The site on human tyrosine-protein phosphatase non-receptor type 20 (PTPN20) poses a problem of mixed chemistry. It consists mostly of loops, where acidic and basic side chains lie among leucines, isoleucines and a tyrosine. A binder has to cover the nonpolar patches while finding partners for the polar groups it takes out of water.

Target sequence: IMQEFMALELKNLPGEFNSGNQPSNREKNRYRDILPYDSTRVPLGKSKDYINASYIRIVNCGEEYFYIATQGPLLSTIDDFWQMVLENNSNVIAMITREIEGGIIKCYHYWPISLKKPLELKHFRVFLENYQILQYFIIRMFQVVEKSTGTSHSVKQLQFTKWPDHGTPASADSFIKYIRYARKSHLTGPMVVHCSAGIGRTGVFLCVDVVFCAIVKNCSFNIMDIVAQMREQRSGMVQTKEQYHFCYDIVLEV

Starting design, a 122-residue nanobody: EVQLVESGGGVVQPGGSLRLSCAASGFTVSDYELYWYRQAAGIERELIASITSGGSTNYVDSVKGRFTISRDNSENTMYLQMNSLRAEDTGLYYCVKGYRSGYDSRYYLDYWGQGTLVTVSS

Predicted structure:
């Protein structure tokens, strides 16, 4: 496992970060050193505006699994985030972070606080229709209305709240249930998956989701290959050796 | 284009108060870590106060209890309230924007304002 992670770290991947490094876009990044590749970044609208987000397509046993890996929204990028979700017809958002961890904002609160008052954005109105608080994740159902057309879209957000400030969960069971629920909830478009930077916990989620799908279909899988595919499409996916090891730990429990 | 413009400096007697402002453009102040640095004549610039994106504040010991860093999202402005001013507080005060790396705990300084002069004298 350690030798595999070191090999992934040493691999020299071609790719450019010109869009994220443009002066006009630098302040749209939560972390200045975590950027999407130009070739796989998610464009916004007809002008292909910038958001720190990457399309990820993972192929295993002839099946393709499609995701958007993105950073936790900044206050200044909340409108862009909802535009991305709607333009890609995504119905699931998997959020693998609390808003504040260790006194640092990891993700801005980009959804409406209460059932009574919608979130008013420049181009959208987001309604919280209902929610359910479970032991280890929160389910929120949103209705998103585009102001100019009146068109509405249903989006389910699943916030995993039990990832520790440091390291990985001591027990894989709660995260396994979370991932299975997210996959069961998927209907349309790529799953939108984010943590704070959109590479660490997000990478673990994508890897394990693909493995679970492979197990259900009695297909082979290779965790190193899955992570290598992700890293070709967003730099640094599965950020630490502990997170990489956790991918194996989860699989052994299934 | 990122710009930071300080104002509110001036001449004040010992024990007095001043409020410095840093008007920001080209970014949203609540998305970033912001800093106040000061430079007295013949001395290197020193960090005196900081505020994280989450609102956590830190101060150097010499200003704790006397200075308060804050921000106002609606005005896109950072402030430094300076109370109980002393002669050693005299200097040029800079507003600085930084960020944290996604891979380590280090912070980096991006942009600096022009500075605003504070003189504490009787």
């Amino acid at each position: 496992i350690m030798q595999e992670f070191m090999a992934l770290e040493l691999k020299n991947l071609p790719g450019e970060f010109n869009s994220g490094n443009q002066p006009s876009n630098r302040e749209k990044n939560r972390y200045r050193d975590i950027l999407p590749y130009d070739s796989t970044r998610v464009p916004l609208g007809k002008s292909k505006d910038y958001i720190n987000a990457s399309y990820i397509r993972i192929v295993n046993c002839g099946e393709e699994y499609f995701y958007i890996a993105t950073q936790g929204p900044l206050l200044s990028t909340i409108d862009d985030f909802w535009q991305m979700v709607l333009e890609n017809n995504s119905n699931v958002i998997a959020m693998i972070t609390r808003e504040i961890e260790g006194g640092i904002i990891k993700c801005y609160h980009y959804w409406p606080i209460s059932l009574k008052k919608p979130l008013e954005l420049k181009h959208f109105r987001v309604f919280l229709e209902n929610y359910q608080i479970l032991q280890y994740f929160i389910i929120r159902m949103f209705q998103v209305v585009e102001k100019s057309t009146g068109t509405s879209h249903s989006v389910k957000q699943l916030q995993f709240t039990k990832w520790p400030d440091h390291g990985t969960p001591a027990s894989a069971d709660s995260f396994i249930k979370y991932i299975r629920y997210a996959r069961k909830s998927h209907l349309t478009g790529p799953m939108v998956v984010h943590c704070s930077a959109g590479i660490g916990r997000t990478g673990v989620f994508l890897c394990v989701d693909v493995v679970f799908c492979a197990i259900v279909k009695n297909c082979s899988f290779n965790i190193m290959d899955i992570v290598a595919q992700m890293r070709e499409q967003r730099s640094g996916m599965v950020q630490t050796k502990e997170q990489y090891h956790f991918c194996y730990d989860i699989v052994l429990e299934v | 284009e990122v710009q930071l413009v300080e104002s509110g400096g001036g001449v004040v007697q010992p024990g007095g108060s001043l409020r410095l402002s840093c008007a920001a453009s080209g970014f949203t102040v609540s998305d970033y870590e912001l800093y106040w640095y000061r430079q007295a004549a013949g001395i290197e610039r020193e960090l005196i106060a900081s505020i994280t994106s989450g609102g956590s504040t830190n101060y150097v010991d010499s200003v704790k209890g006397r200075f308060t860093i804050s921000r106002d999202n609606s005005e896109n402005t950072m402030y430094l309230q300076m109370n109980s001013l002393r002669a050693e507080d005299t200097g040029l005060y800079y507003c600085v924007k930084g960020y944290r790396s996604g891979y380590d705990s280090r912070y980096y300084l991006d942009y600096w304002g022009q500075g605003t002069l504070v003189t504490v004298s009787s």

All structures and outcomes here are computed from models of the complex, and none is measured. Numbering is sequential along each chain, and residues belong to the binder unless marked as the target's.

At the start, D31 in CDR1 hydrogen-bonds to the target's L75–S76 loop, while V2, F27, Y32 and K97 gather around target E27. CDR3 runs along target R32, D33 and I34. Each variant is built on and compared with the baseline, the best design so far.

## Variant 1: G26K

If the binder takes on G26K, its engagement with the target will likely be preserved. This CDR1 position only grazes target E27, whether as glycine or lysine, so the added charge finds no salt bridge. New hydrogen bonds from Y32 to the target N29 backbone and from Y111 to target R26 bring no evident advantage. The baseline stays.

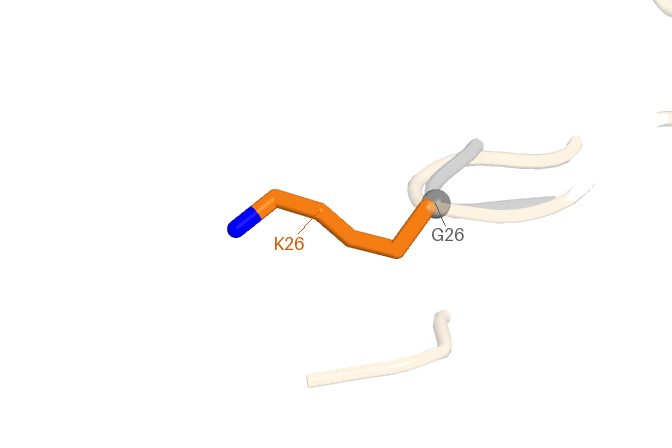
G26K, with the old side chain gray and the new one orange; target residues, blue in close-ups, are too distant to be drawn here. Each close-up shows one of several predicted models, with close polar atoms joined by dashes; the description keeps to bonds found in a majority of the models.

## Variant 2: S30L+D31E+G102Y

Against the target, the S30L+D31E+G102Y form is predicted to perform on a par with the baseline. In CDR1, L30 rests against target L75, and E31 keeps the loop hydrogen bonds but leaves target L74. In CDR3, Y102 lays a ring against target Y31, I34, A197, I199 and Q239, where glycine has no side chain to offer. Meanwhile F27 loses target E27, and Y103 loses target I199. Gains and losses may cancel, and nothing is kept.

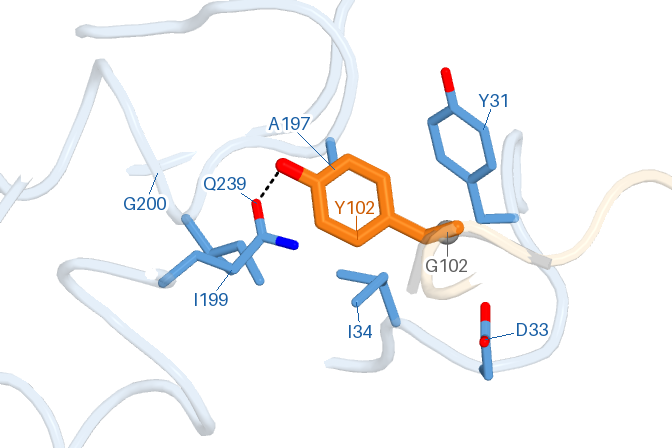
G102Y among target Y31, D33, I34, A197, I199 and Q239.

## Variant 3: T28Y+D31S+Y108H

Carrying T28Y+D31S+Y108H, the binder is expected to bind worse than the baseline. The model finds no reliable placement, so the new contacts are unknown. In the baseline, T28 and D31 both meet the loop around target L75, while Y108 in CDR3 has no lasting partner. Disruption of the CDR1 contacts is plausible, but no substitution can be singled out.

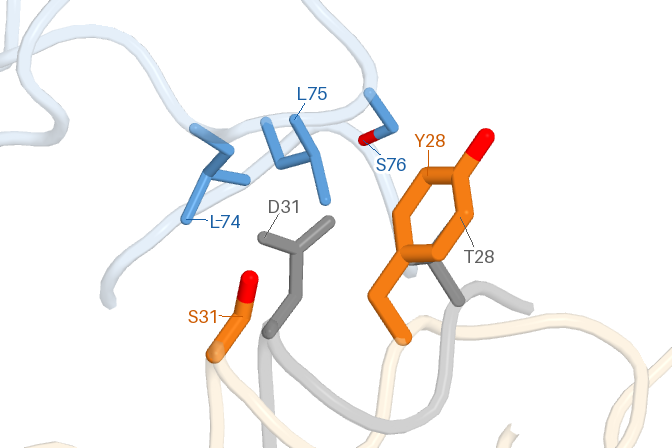
T28Y+D31S beside target L74, L75 and S76.

## Variant 4: D31S+G102Y

If the binder takes on D31S+G102Y, its engagement will likely be impaired. Again the binding geometry is uncertain. Since Y102 is accommodated in variant 2, suspicion falls on S31: shorter than aspartate and uncharged, it may hold the backbone of target L75 and S76 poorly. The starting design remains the baseline.

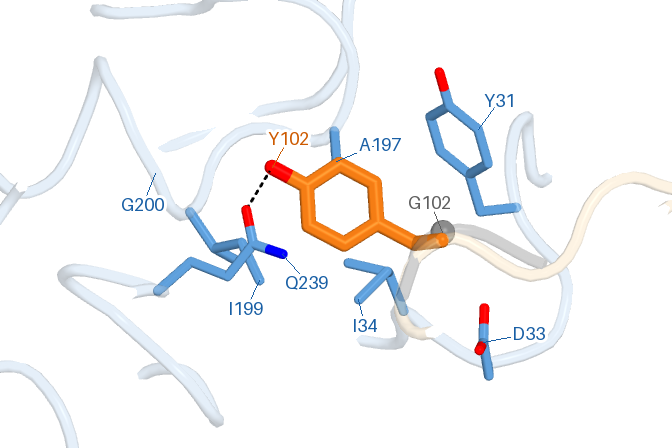
G102Y with target Y31, D33, I34, A197, I199 and Q239.

## Variant 5: G102Y+S105E

Against the target, the G102Y+S105E form is predicted to perform far better than the baseline. Y102 keeps the backbone hydrogen bond to target D33, hydrogen-bonds to target Q239 and nestles among target Y31, I34, A197 and I199. Tyrosine suits such a nonpolar patch with a polar edge. The Y103 backbone also gains a bond to target D33.

Position 105 in CDR3 has no persistent contact before or after. The ring is the visible explanation, but the credit belongs to the pair, and both enter the new baseline.

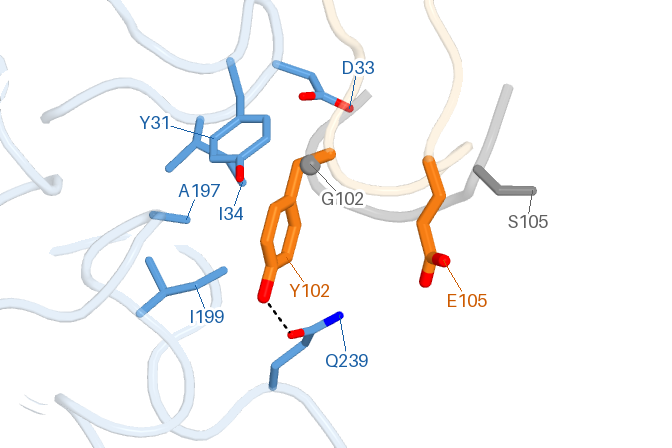
G102Y+S105E with target Y31, D33, I34, A197, I199 and Q239.

## Variant 6: D31E+V60A+Y108H

Carrying D31E+V60A+Y108H, the binder is modelled as binding far worse than the baseline. E31 still touches target L74 and L75 but drops the hydrogen bonds to target S76. F27 also parts from target E27, and Y103 no longer leans on target D33. Framework position 60 and CDR3 position 108 make no steady contact, though indirect effects remain possible. All three are discarded.

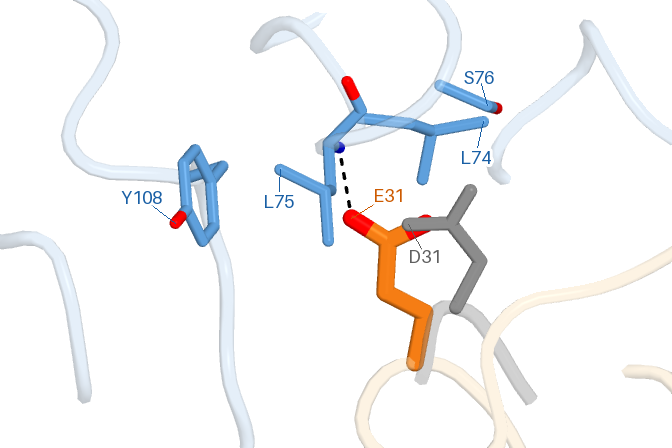
D31E near the target's L74, L75, S76 and Y108.

## Variant 7: D31S+R106T+Y108H

If the binder takes on D31S+R106T+Y108H, its engagement will likely be severely impaired. No dependable complex emerges. Of the replaced residues, only D31 holds the target in the baseline, as R106 and Y108 in CDR3 lack stable partners. Serine at 31 again accompanies an unsettled model, which suggests that the carboxylate matters.

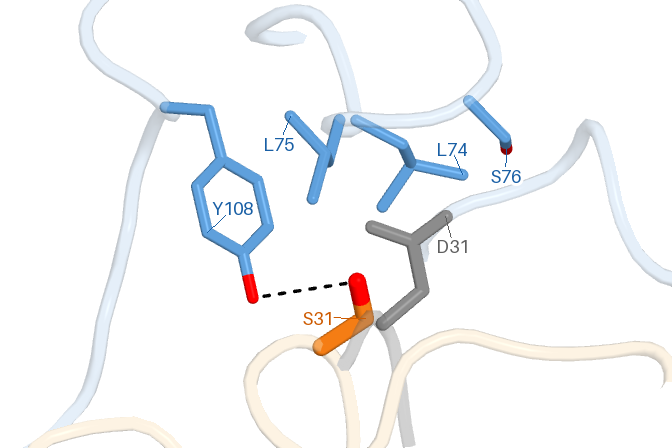
D31S near the target's L74, L75, S76 and Y108.

## Variant 8: D31E

Against the target, the D31E form is predicted to perform far worse than the baseline. Glutamate retains both the charge and the contacts with target L74, L75 and S76. The losses lie elsewhere: F27 and Y32 stop pressing against target E27, and R100 loses its backbone pairing with target R32, although Y99 gains a hydrogen bond to that arginine. The extra methylene may force the binder to shift to keep its hold on the loop. D31 stays.

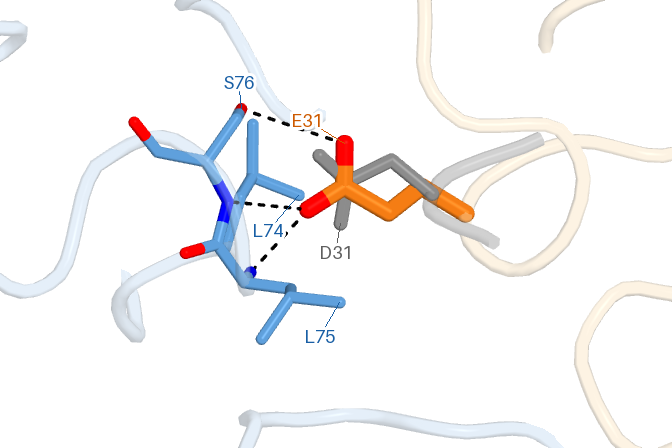
D31E beside target L74, L75 and S76.

## Variant 9: D31E+S53D

Carrying D31E+S53D, the binder is expected to bind slightly worse than the baseline. E31 again keeps its loop contacts while F27 and Y32 lose their packing with target E27. In CDR2, D53 now lies against target I105, which serine only brushes. The setback is much smaller than with D31E alone, suggesting that S53D helps in this setting. The baseline is unchanged.

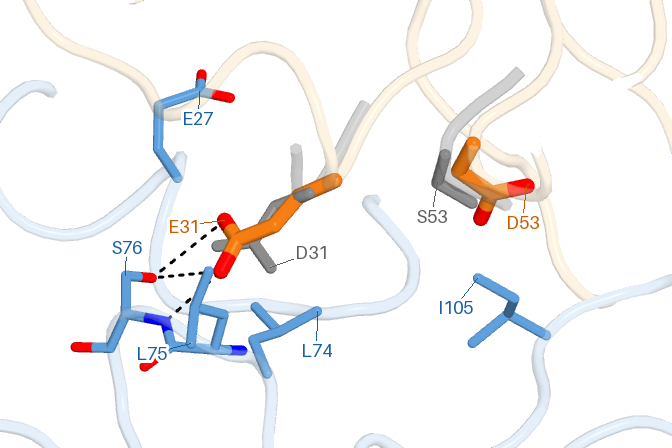
D31E+S53D with target E27, L74, L75, S76 and I105.

## Variant 10: D31E+E105S+Y108H

If the binder takes on D31E+E105S+Y108H, its engagement will likely be greatly impaired. E31 holds the same loop, and the packing of F27 and Y32 against target E27 disappears again. Positions 105 and 108 stay without regular partners. Because D31E alone is already very costly, this rejected variant cannot show what E105 contributes.

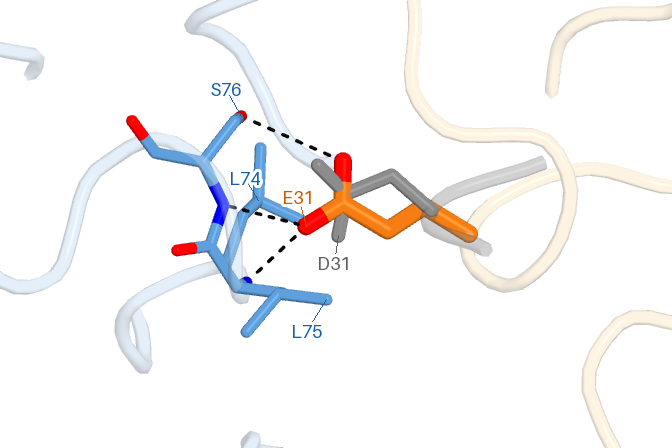
D31E with target L74, L75 and S76.

## Variant 11: T28I+S53D+S101T

Against the target, the T28I+S53D+S101T form is predicted to perform slightly better than the baseline. The larger, nonpolar I28 extends its contact from target L75 to S76, and D53 meets target I105. In CDR3, T101 trades serine's hydrogen bond to target D33 for packing, while Y103 gives up its own packing there.

R100 gains a hydrogen bond to the target I105 backbone but approaches the like-charged target R30. These trade-offs may explain the modest gain. All three substitutions join the baseline.

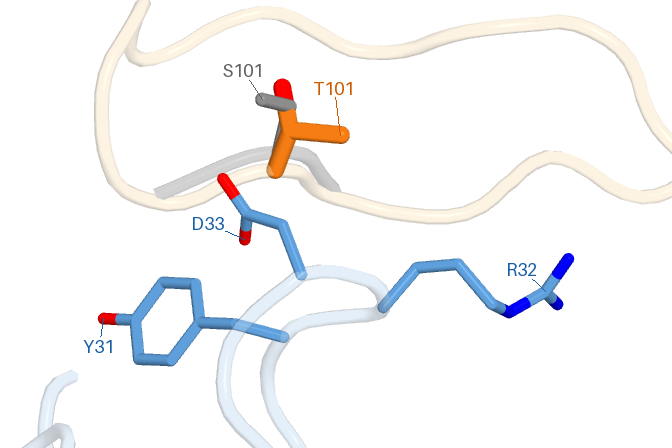
S101T beside target Y31, R32 and D33.

## Variant 12: D31E+T101S

Carrying D31E+T101S, the binder is computed to bind worse than the baseline. S101 recovers its hydrogen bond to target D33, and E31 maintains the loop contacts. D53 loses target I105, yet other changes look favorable, including a salt bridge from D110 to target R26 and less crowding of positive charges. The contacts do not readily explain the decline, though it fits the earlier cost of D31E. Neither substitution is kept.

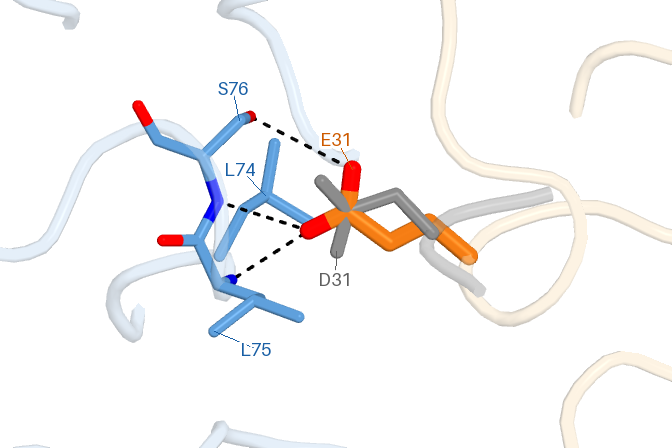
D31E next to target L74, L75 and S76.

## Variant 13: E33H+Y107W

If the binder takes on E33H+Y107W, its engagement will likely be greatly enhanced. Neither position 33 in CDR1 nor 107 in CDR3 touches the target consistently, before or after, so contacts do not account for the gain. Removing a negative charge and enlarging an aromatic ring might steady the binder's loops, but that is conjecture. The pair is carried forward.

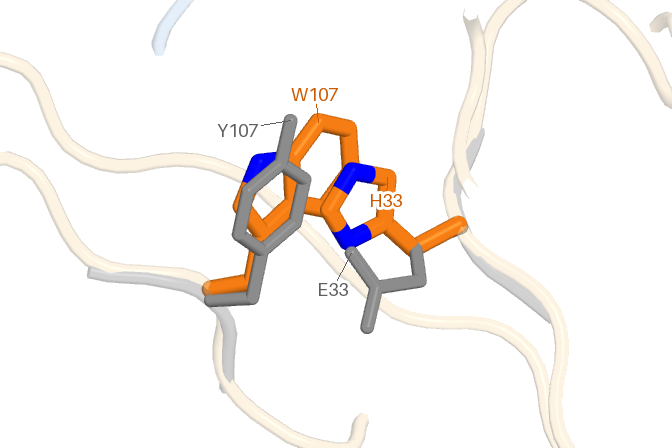
E33H+Y107W, with no target residue near enough to be drawn.

## Variant 14: T101H

Against the target, the T101H form is predicted to perform far worse than the baseline. Threonine sits against target D33, between R100 and Y102, whose backbones bond to the target. With histidine, the model cannot place the binder reliably. Serine and threonine both fit here, so the imidazole ring is probably too bulky. T101 stays.

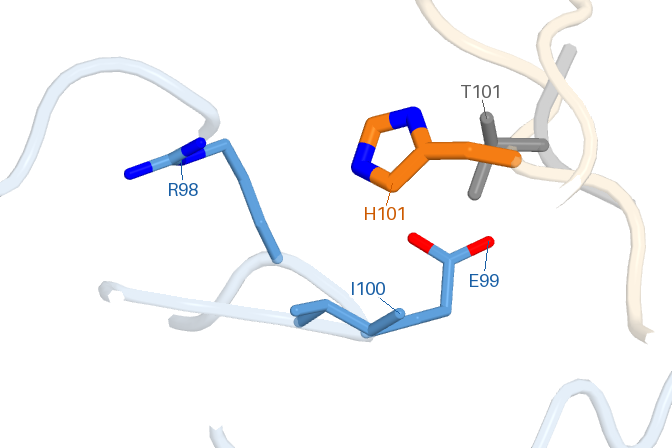
T101H, with the old binder overlaid on the new pose and target R98, E99 and I100 drawn.

## Variant 15: Y99I

Carrying Y99I, the binder is expected to bind far worse than the baseline. Y99 in CDR3 lies against target R32, whereas the isoleucine form has no well-defined binding geometry. A flat aromatic ring is a good partner for arginine, and a branched aliphatic chain probably cannot replace it, or may distort the loop. Y99 stays.

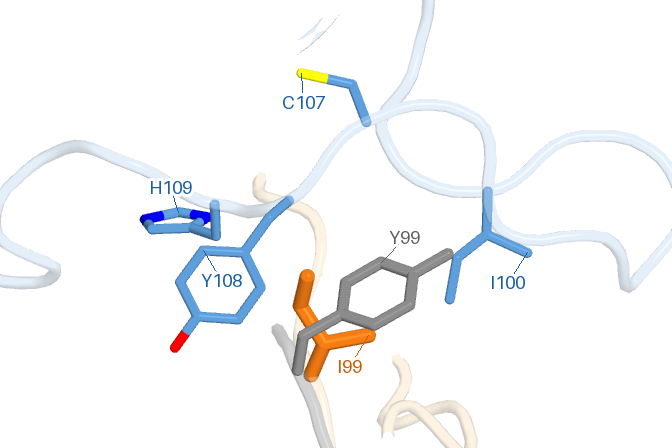
Y99I, with the old binder overlaid on the new pose and target I100, C107, Y108 and H109 drawn.

## The resulting design

The best design is variant 13, which differs from the start by T28I+E33H+S53D+S101T+G102Y+S105E+Y107W. It is predicted to bind far better than the starting nanobody, with a confidently modelled interface.

Final sequence: EVQLVESGGGVVQPGGSLRLSCAASGFIVSDYHLYWYRQAAGIERELIASITDGGSTNYVDSVKGRFTISRDNSENTMYLQMNSLRAEDTGLYYCVKGYRTYYDERWYLDYWGQGTLVTVSS

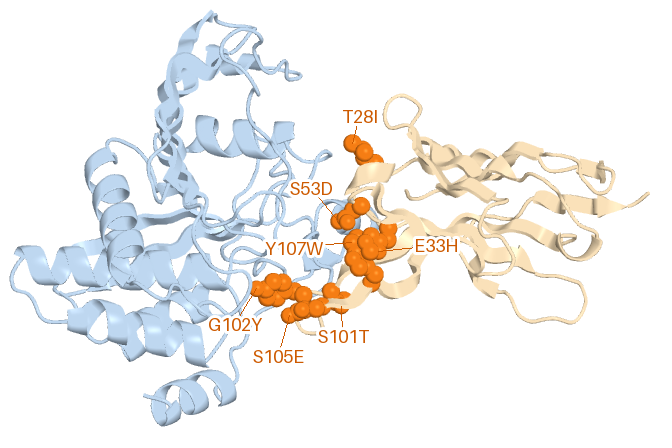
The whole final complex, with the target pale blue, the binder pale orange and side chains that differ from the start as orange spheres.

## What PTPN20 asks of a binder

In CDR1, the predictions favor aspartate at 31, a short carboxylate that bonds to the target's L75–S76 loop. They also favor surrounding target E27 with aromatic F27, hydrogen-bonding Y32 and positively charged K97.

In CDR3, they favor an aromatic ring at 99 against target R32, which also forms a salt bridge with D110, and a small residue at 101 beside target D33. Tyrosines at 102 and 103 cover the patch around target I34 and I199 while their backbones bond to target D33. I28 and D53 add packing at target L75–S76 and I105, respectively. The large predicted gains come from G102Y+S105E and E33H+Y107W, each best retained as a pair, although only Y102 among them makes steady contact.

The models argue against lengthening D31 to glutamate, placing histidine at 101 or replacing Y99 with isoleucine. Serine at 31, though never tested alone, is also best avoided.